# Mutating a minibinder against a DUF309 protein

The target is a DUF309 domain-containing protein from a Chloroflexota bacterium.

Target sequence: MSSDQLAGVTPADEAFVAAFHADQLSNQGFHHRDHLRLAWIQIRRLGLERASDDVTSGIRHFAAHHGSAERYNETMTRFWLRVVGIGIRRHPELTFNELLAAEPHLLDKGLPLRHWSRERMNRDDAKQQWIEPDLRPMPAL

Starting binder: QKLEKLKANEITVSEFLDLFKKVYNENGGGESLDDEDIDFIKAAFRLHKRRGEPLFPLFLFFLSYFLKKAKEKQ

Folding the sequences together gives this model.
């Protein structure tokens, strides 16, 4: 069984990523669960390191394409990639929907604020690059 | 009744969904759940059933989650 055939990544998942890269998804219809889905697919396909580069670049482009470049937050994006990556490591056999059922805290958009104060997360450096949390350390990868 | 079956972990996925949709709509759910929502609920049901985990807390989690999602409209 080859690693080229990614467990749990479906043709629909691949079409979703292709549509995202082709600027075919609306900003209005791209919710938190879709961010998680994108991260999950790409981590499965590429591993955490390459997925993190691809997804941060992709979300930055997505924000700029929809006139919201100033809202892009690198620290926030990398936070979600890390916690999804941890979830995948804990549950390598689970599908995306099963992972969300097993780790429901991933659906809490407020999760980053357990680690960063609002003030720190809203700083320009947080938006431009990864900065360390001020409230609670991140779990080790 | 379905509620008693749910509390006893004796409910089928079809009965769980029927009960969920009824309660969701009665509590101001509004827009119908789409296919992705239904797939998520089914996957969670099957995972909890497979692991022997209680279904009533799962039901309450989904009610809170989808009612909040319906109000956000994004």
């Amino acid at each position: 069984m080859s690693s080229d055939q990614l467990a749990g990544v479906t043709p629909a998942d691949e079409a979703f990523v292709a549509a995202f890269h082709a600027d075919q998804l609306s900003n209005q219809g791209f919710h938190h669960r879709d961010h998680l889905r994108l991260a999950w697919i790409q981590i499965r396909r590429l591993g955490l390191e390459r997925a993190s580069d691809d997804v941060t670049s992709g979300i930055r482009h997505f924000a700029a394409h929809h006139g919201s470049a100033e809202r892009y937050n690198e620290t926030m994006t990398r936070f979600w990639l890390r916690v999804v990556g941890i979830g995948i490591r804990r549950h390598p056999e689970l599908t995306f929907n099963e992972l969300l059922a097993a780790e429901p805290h991933l659906l809490d958009k407020g999760l980053p604020l357990r680690h960063w104060s609002r003030e720190r997360m809203n700083r320009d450096d947080a938006k431009q690059q990864w900065i360390e949390p001020d409230l609670r350390p991140m779990p080790a990868l | 009744q379905k509620l008693e079956k749910l509390k006893a972990n004796e409910i089928t996925v079809s009965e769980f969904l029927d009960l969920f949709k009824k309660v969701y709509n009665e509590n101001g759910g509004g827009e119908s759940l789409d296919d992705e929502d239904i797939d998520f609920i089914k996957a969670a049901f099957r995972l909890h059933k497979r692991r022997g985990e209680p279904l009533f807390p799962l039901f309450l989690f989904f009610l809170s989650y989808f009612l909040k999602k319906a109000k956000e409209k994004q």

Every structure and outcome here is a computed prediction, not a measurement.

## Step 1: D39→S

Q: Binder D39, in helix 3, grazes target N97. Does D39→S improve or worsen predicted binding?

A: It worsens it, so the starting design remains the template. Serine still grazes N97, and binder A44 now rests on target A101. These contacts don't explain the loss.

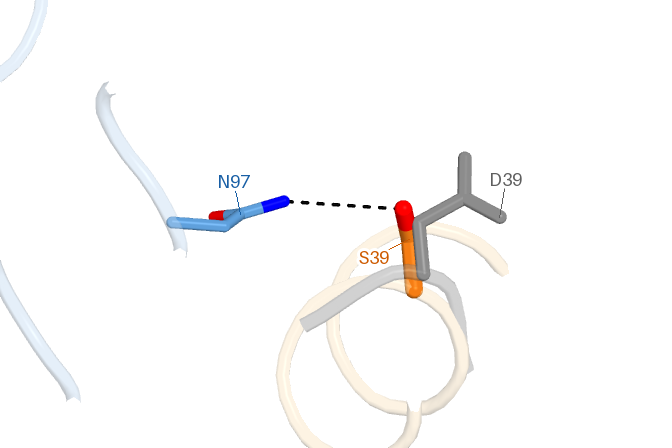
D39→S beside target N97, with the old side chain gray, the new one orange and the target blue. These views use one predicted model apiece and draw its polar contacts as dashes; the description keeps to bonds found in a majority of the models.

## Step 2: A43→D, A44→N, Y65→I

Q: In helix 3, A43 sits against target N97 and A44 brushes target A101; helix 4's Y65 leans on target L107. Is mutating all three predicted to be enhancing, neutral or detrimental?

A: Strongly detrimental, with no reliable binding mode. Larger polar groups may not fit where the alanines sat, though losing tyrosine could also matter.

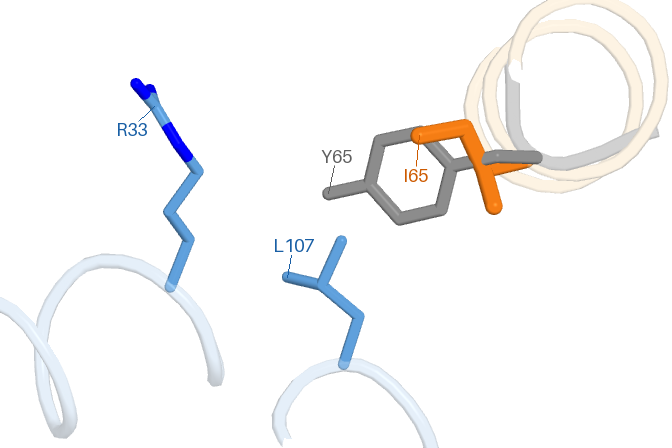
Y65→I overlaid on the template's pose, with target R33 and L107.

## Step 3: K2→A, D34→S, D39→E

Q: Binder K2 (helix 1) and D34 (a loop) make no lasting target contact, while D39 grazes target N97. Might this variant be expected to bind more poorly?

A: No, it should bind better, and it becomes the template. E39 only grazes N97 and the other two stay clear, so the contacts neither explain the gain nor single out a mutation.

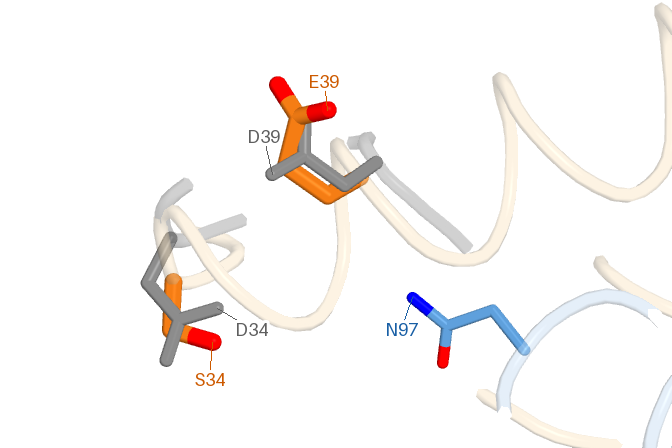
D39→E and D34→S, with target N97.

## Step 4: L33→I

Q: Binder L33, in a loop, has no steady hold on the target. Claim: L33→I is a better predicted binder than the template. Agree or disagree?

A: Disagree; it fares far worse and finds no convincing pose. Contacts offer no explanation, but isoleucine's branching near the backbone might disturb the binder's own structure.

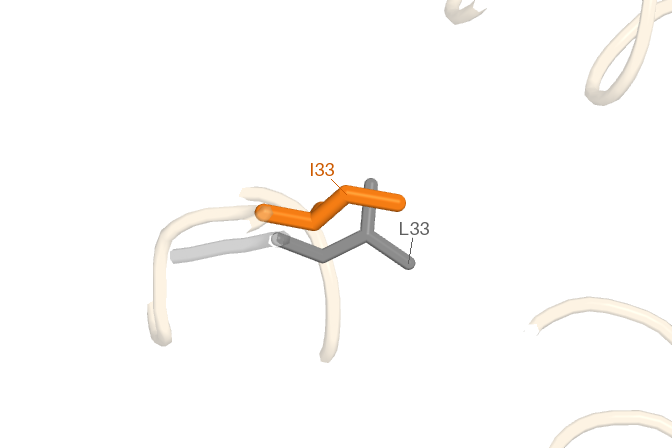
L33→I overlaid on the template's pose, with no target residue near enough to show.

## Step 5: E36→M, F40→M, R51→G

Q: Along helix 3, E36 lies near the target's like-charged D34, F40 nestles against target R33, N97, L100, A101 and L107, and R51 forms a salt bridge with target E93. Is this trio a predicted improvement or regression?

A: A large regression, leaving the docking uncertain. Losing the ring and the salt bridge may outweigh any relief from repulsion.

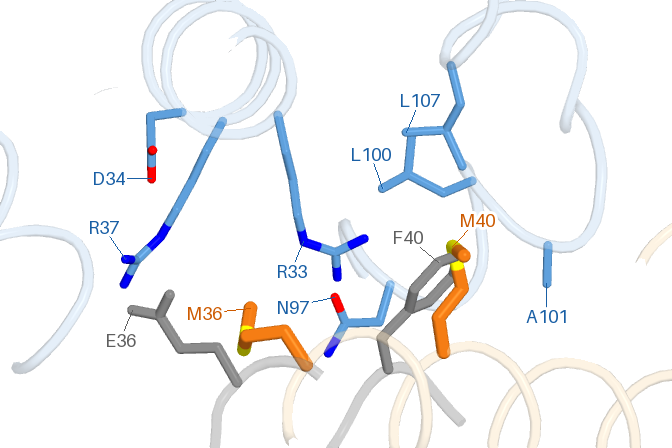
F40→M and E36→M, with target R33, D34, R37, N97, L100, A101 and L107.

## Step 6: F40→I

Q: F40 lies against the target patch around N97 and L100. Does F40→I strengthen the modelled hold?

A: No, it becomes much weaker, without a dependable pose. Isoleucine is hydrophobic too, so the site probably also demands a particular shape.

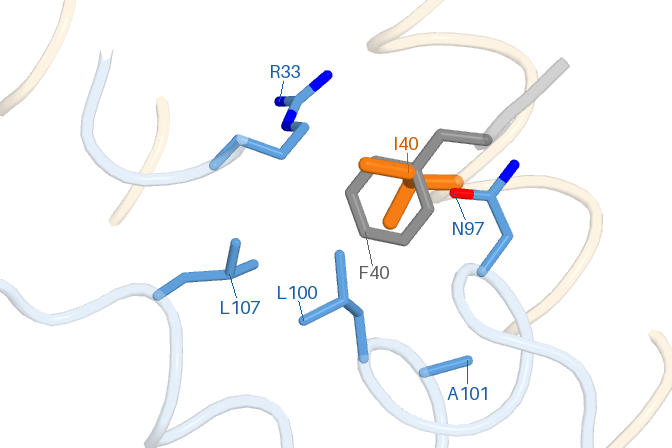
F40→I, with target R33, N97, L100, A101 and L107.

## Step 7: R51→N, Y65→I, E72→N

Q: R51 pairs with target E93, Y65 rests on target L107, and helix 4's E72 pairs with target K109. Do these mutations improve or worsen predicted binding?

A: They worsen it sharply, and no clear complex emerges. Two salt bridges and an aromatic ring go together, so any could be responsible.

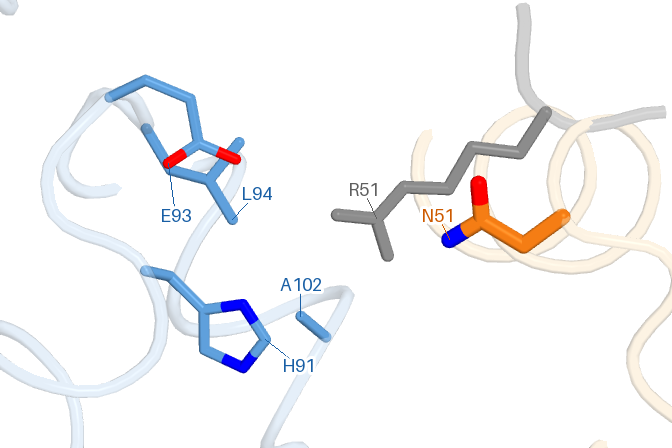
R51→N, with target H91, E93, L94 and A102.

## Step 8: F40→L

Q: F40 spans the target surface from R33 to L107. Would you class F40→L as enhancing, neutral or detrimental to predicted affinity?

A: Enhancing, and this is the new template. Leucine keeps R33, N97 and L100 but gives up A101 and L107, while binder E72 loses its bridge to target K109. Like phenylalanine and unlike isoleucine, leucine branches at the gamma carbon, and it may offer that shape in a better-fitting size.

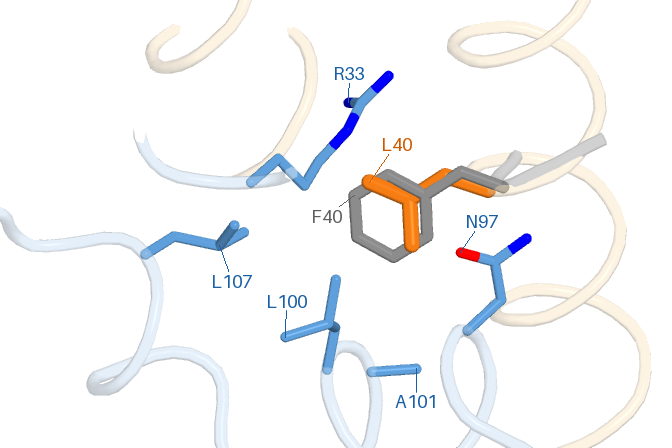
F40→L, with target R33, N97, L100, A101 and L107.

## Step 9: L40→M

Q: L40 tucks against target R33, N97 and L100. Should we expect poorer binding from L40→M?

A: Yes, far poorer; the binder cannot be placed reliably. Flexible, unbranched methionine may fill this spot less snugly.

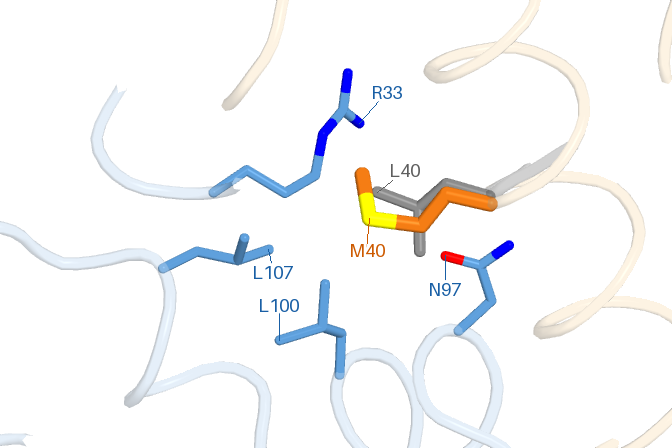
L40→M, with target R33, N97, L100 and L107.

## Step 10: H48→F

Q: H48, in helix 3, just reaches target A101. Claim: H48→F beats the template in predicted binding. Agree or disagree?

A: Agree, and it takes over as the template. F48 settles onto A101, while binder L47 loses that contact. A nonpolar ring likely suits alanine's methyl group better than polar histidine does.

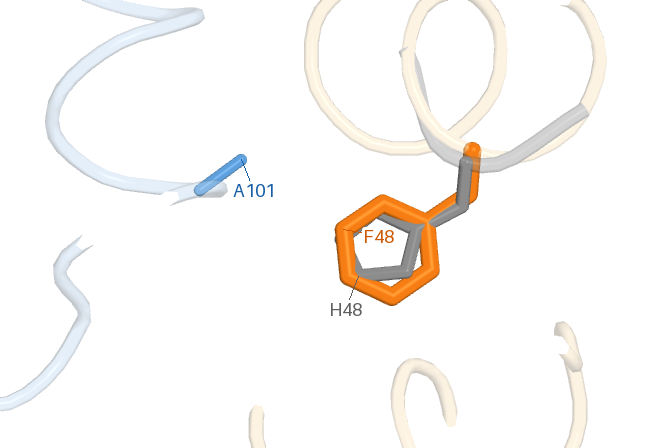
H48→F, with target A101.

## Step 11: E39→Y, F48→L, F61→L

Q: E39 skims target N97, F48 covers target A101, and helix 4's F61 presses on target P104 and L107. Is this variant a modelled improvement or regression?

A: A steep regression, with no trustworthy pose. Shrinking two rings may leave gaps, though the new tyrosine could contribute.

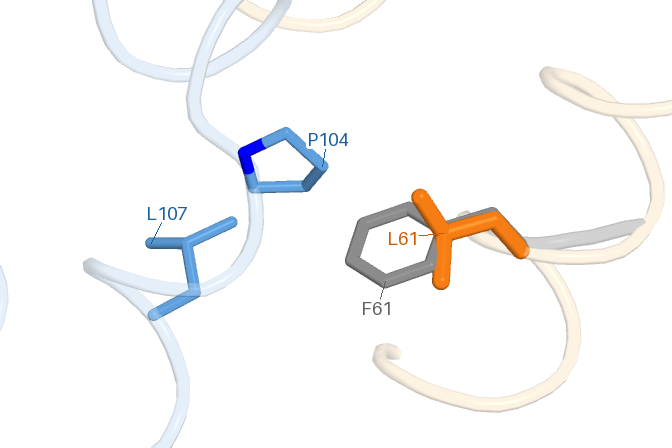
F61→L overlaid on the template's pose, with target P104 and L107.

## Step 12: L47→G, F61→I, F62→I

Q: Helix 3's L47 meets target L94 and E98, F61 covers target P104 and L107, and neighboring F62 brushes L107. Do these mutations tighten the predicted grip?

A: No, it weakens greatly, and the docking is unresolved. Glycine removes a side chain and tends to destabilize helices, while the isoleucines may pack less well than the rings.

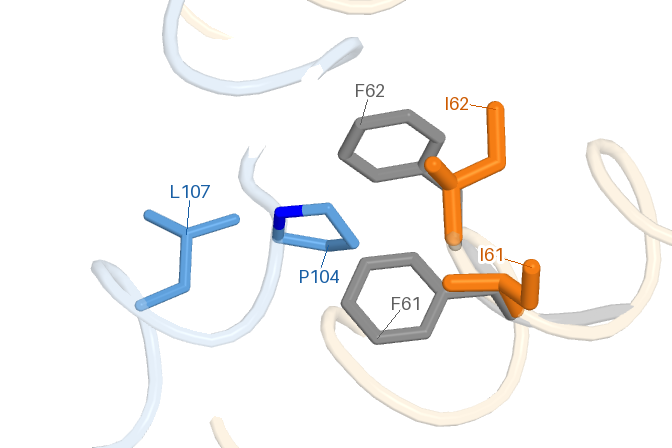
F61→I and F62→I overlaid on the template's pose, with target P104 and L107.

## Step 13: L40→A

Q: L40 fits against target R33, N97 and L100. Does L40→A improve or worsen computed binding?

A: It worsens it greatly, leaving no credible pose. A lone methyl group probably cannot fill leucine's space.

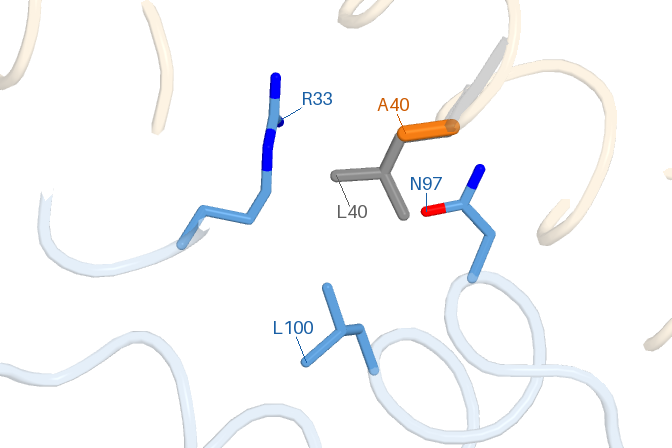
L40→A overlaid on the template's pose, with target R33, N97 and L100.

## Step 14: E39→D, R50→M, F61→L

Q: E39 skims target N97, helix 3's R50 bridges to target E98, and F61 sits on target P104 and L107. Is the predicted effect enhancing, neutral or detrimental?

A: Highly detrimental. D39 and M50 make no steady contact, and L61 keeps P104 but trades L107 for target D108. Binder A44 replaces F48 against target A101. The lost salt bridge and leucine's more polar surroundings are both plausible causes.

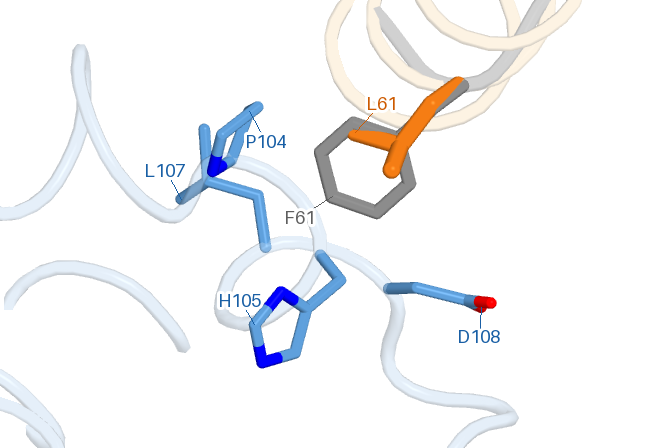
F61→L with the template laid onto the new pose, showing target P104, H105, L107 and D108.

## Step 15: E36→Q, R51→N, F66→Y

Q: E36 and helix 4's F66 graze target R33, while R51 now only brushes target H91, L94 and A102. Might this variant be expected to bind more poorly?

A: Yes, much more poorly. Q36 lightly touches target R33 and D34, N51 and Y66 lose contact, and binder K69 no longer sits near like-charged R33. Such small shifts don't explain the drop.

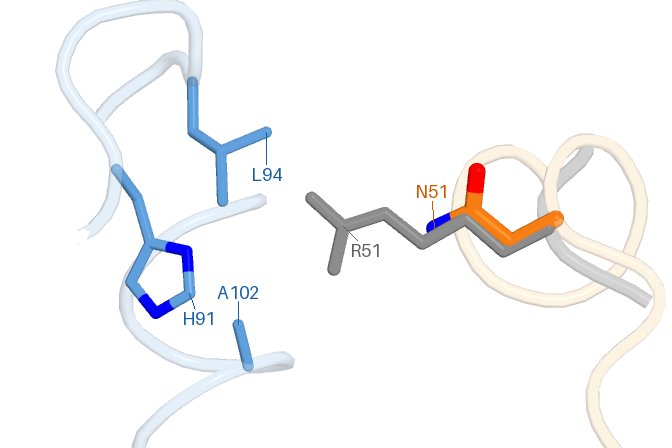
R51→N, with target H91, L94 and A102.

## Step 16: E36→T

Q: E36 makes glancing contact with target R33. Claim: E36→T is the better predicted binder. Agree or disagree?

A: Disagree; it is about equal, and the template stays. Threonine grazes R33 too, suggesting the charge matters little here.

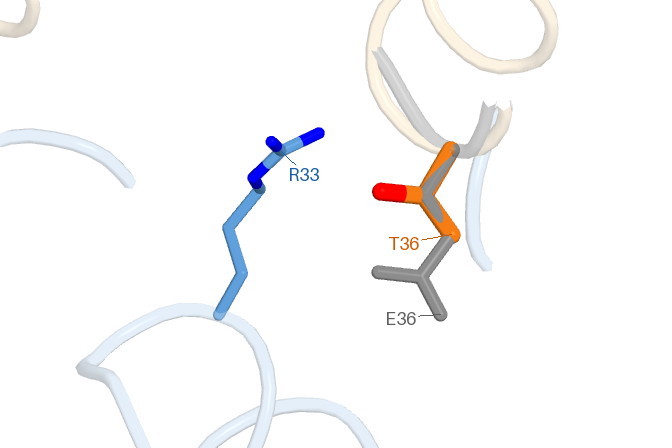
E36→T, with target R33.

## Step 17: E36→K, L40→I, L47→I

Q: E36 skims target R33, L40 lies against target R33, N97 and L100, and L47 against target L94 and E98. Is this a predicted improvement or regression?

A: A major regression, without a settled pose. Isoleucine at 40 already fared badly alone, making it a suspect, and lysine could also repel R33.

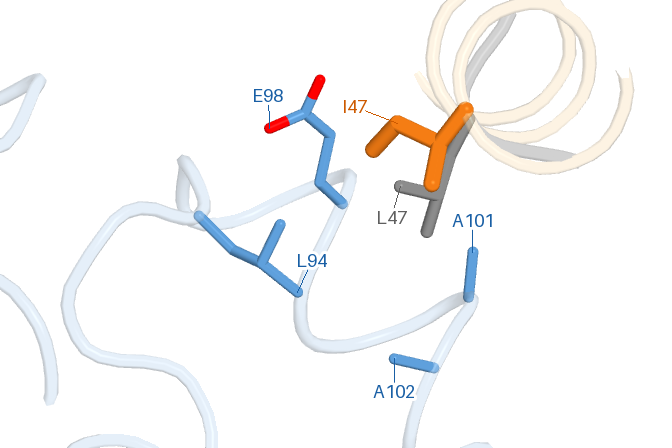
L47→I overlaid on the template's pose, with target L94, E98, A101 and A102.

## Step 18: E36→P

Q: E36 only brushes target R33. Does E36→P strengthen modelled binding?

A: No, it stays roughly where it was, and the template is kept. P36's backbone forms a hydrogen bond with R33. Proline is probably tolerated because this position lies near the start of helix 3.

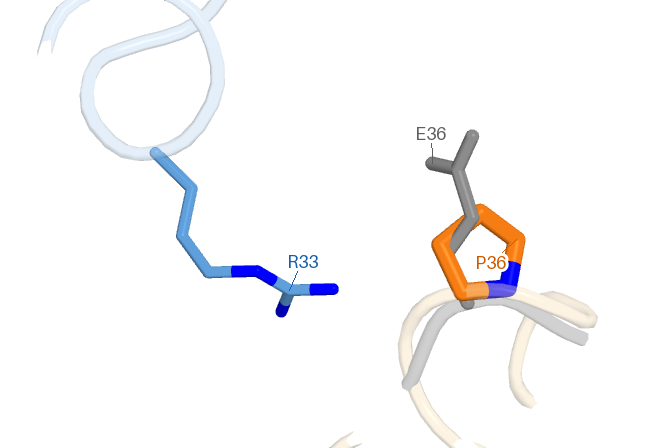
E36→P, with target R33.

## What this target wants

The best design is the template from step 10, carrying K2→A, D34→S, D39→E, F40→L and H48→F. It has a confidently modelled interface and is predicted to bind far better than the start.

Final binder: QALEKLKANEITVSEFLDLFKKVYNENGGGESLSDEDIELIKAAFRLFKRRGEPLFPLFLFFLSYFLKKAKEKQ

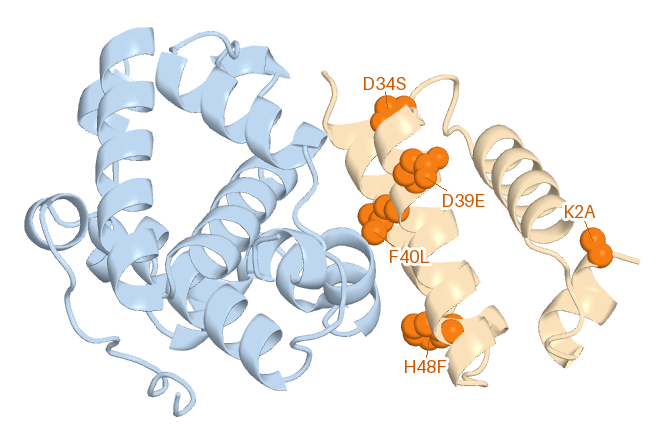
The final complex, with the target pale blue, the binder pale orange and mutated side chains as orange spheres.

The predictions favor a largely nonpolar face on helices 3 and 4. The clearest preferences are leucine at 40, against target R33, N97 and L100, and phenylalanine over histidine at 48, against target A101.

They also favor keeping small A43 against target N97, hydrophobic L47 against target L94 and E98, aromatic F61 on target P104 and L107, and Y65 on L107, although these were mutated only in combinations. Binder R50 and D37 add salt bridges to target E98 and R33, respectively. Position 36 accepts glutamate, threonine or proline about equally.

The predictions argue against isoleucine, methionine or alanine at 40, serine at 39 and isoleucine at binder position 33. Replacing R51 or the helix 4 rings also calls for caution, since every combination that does so fares far worse.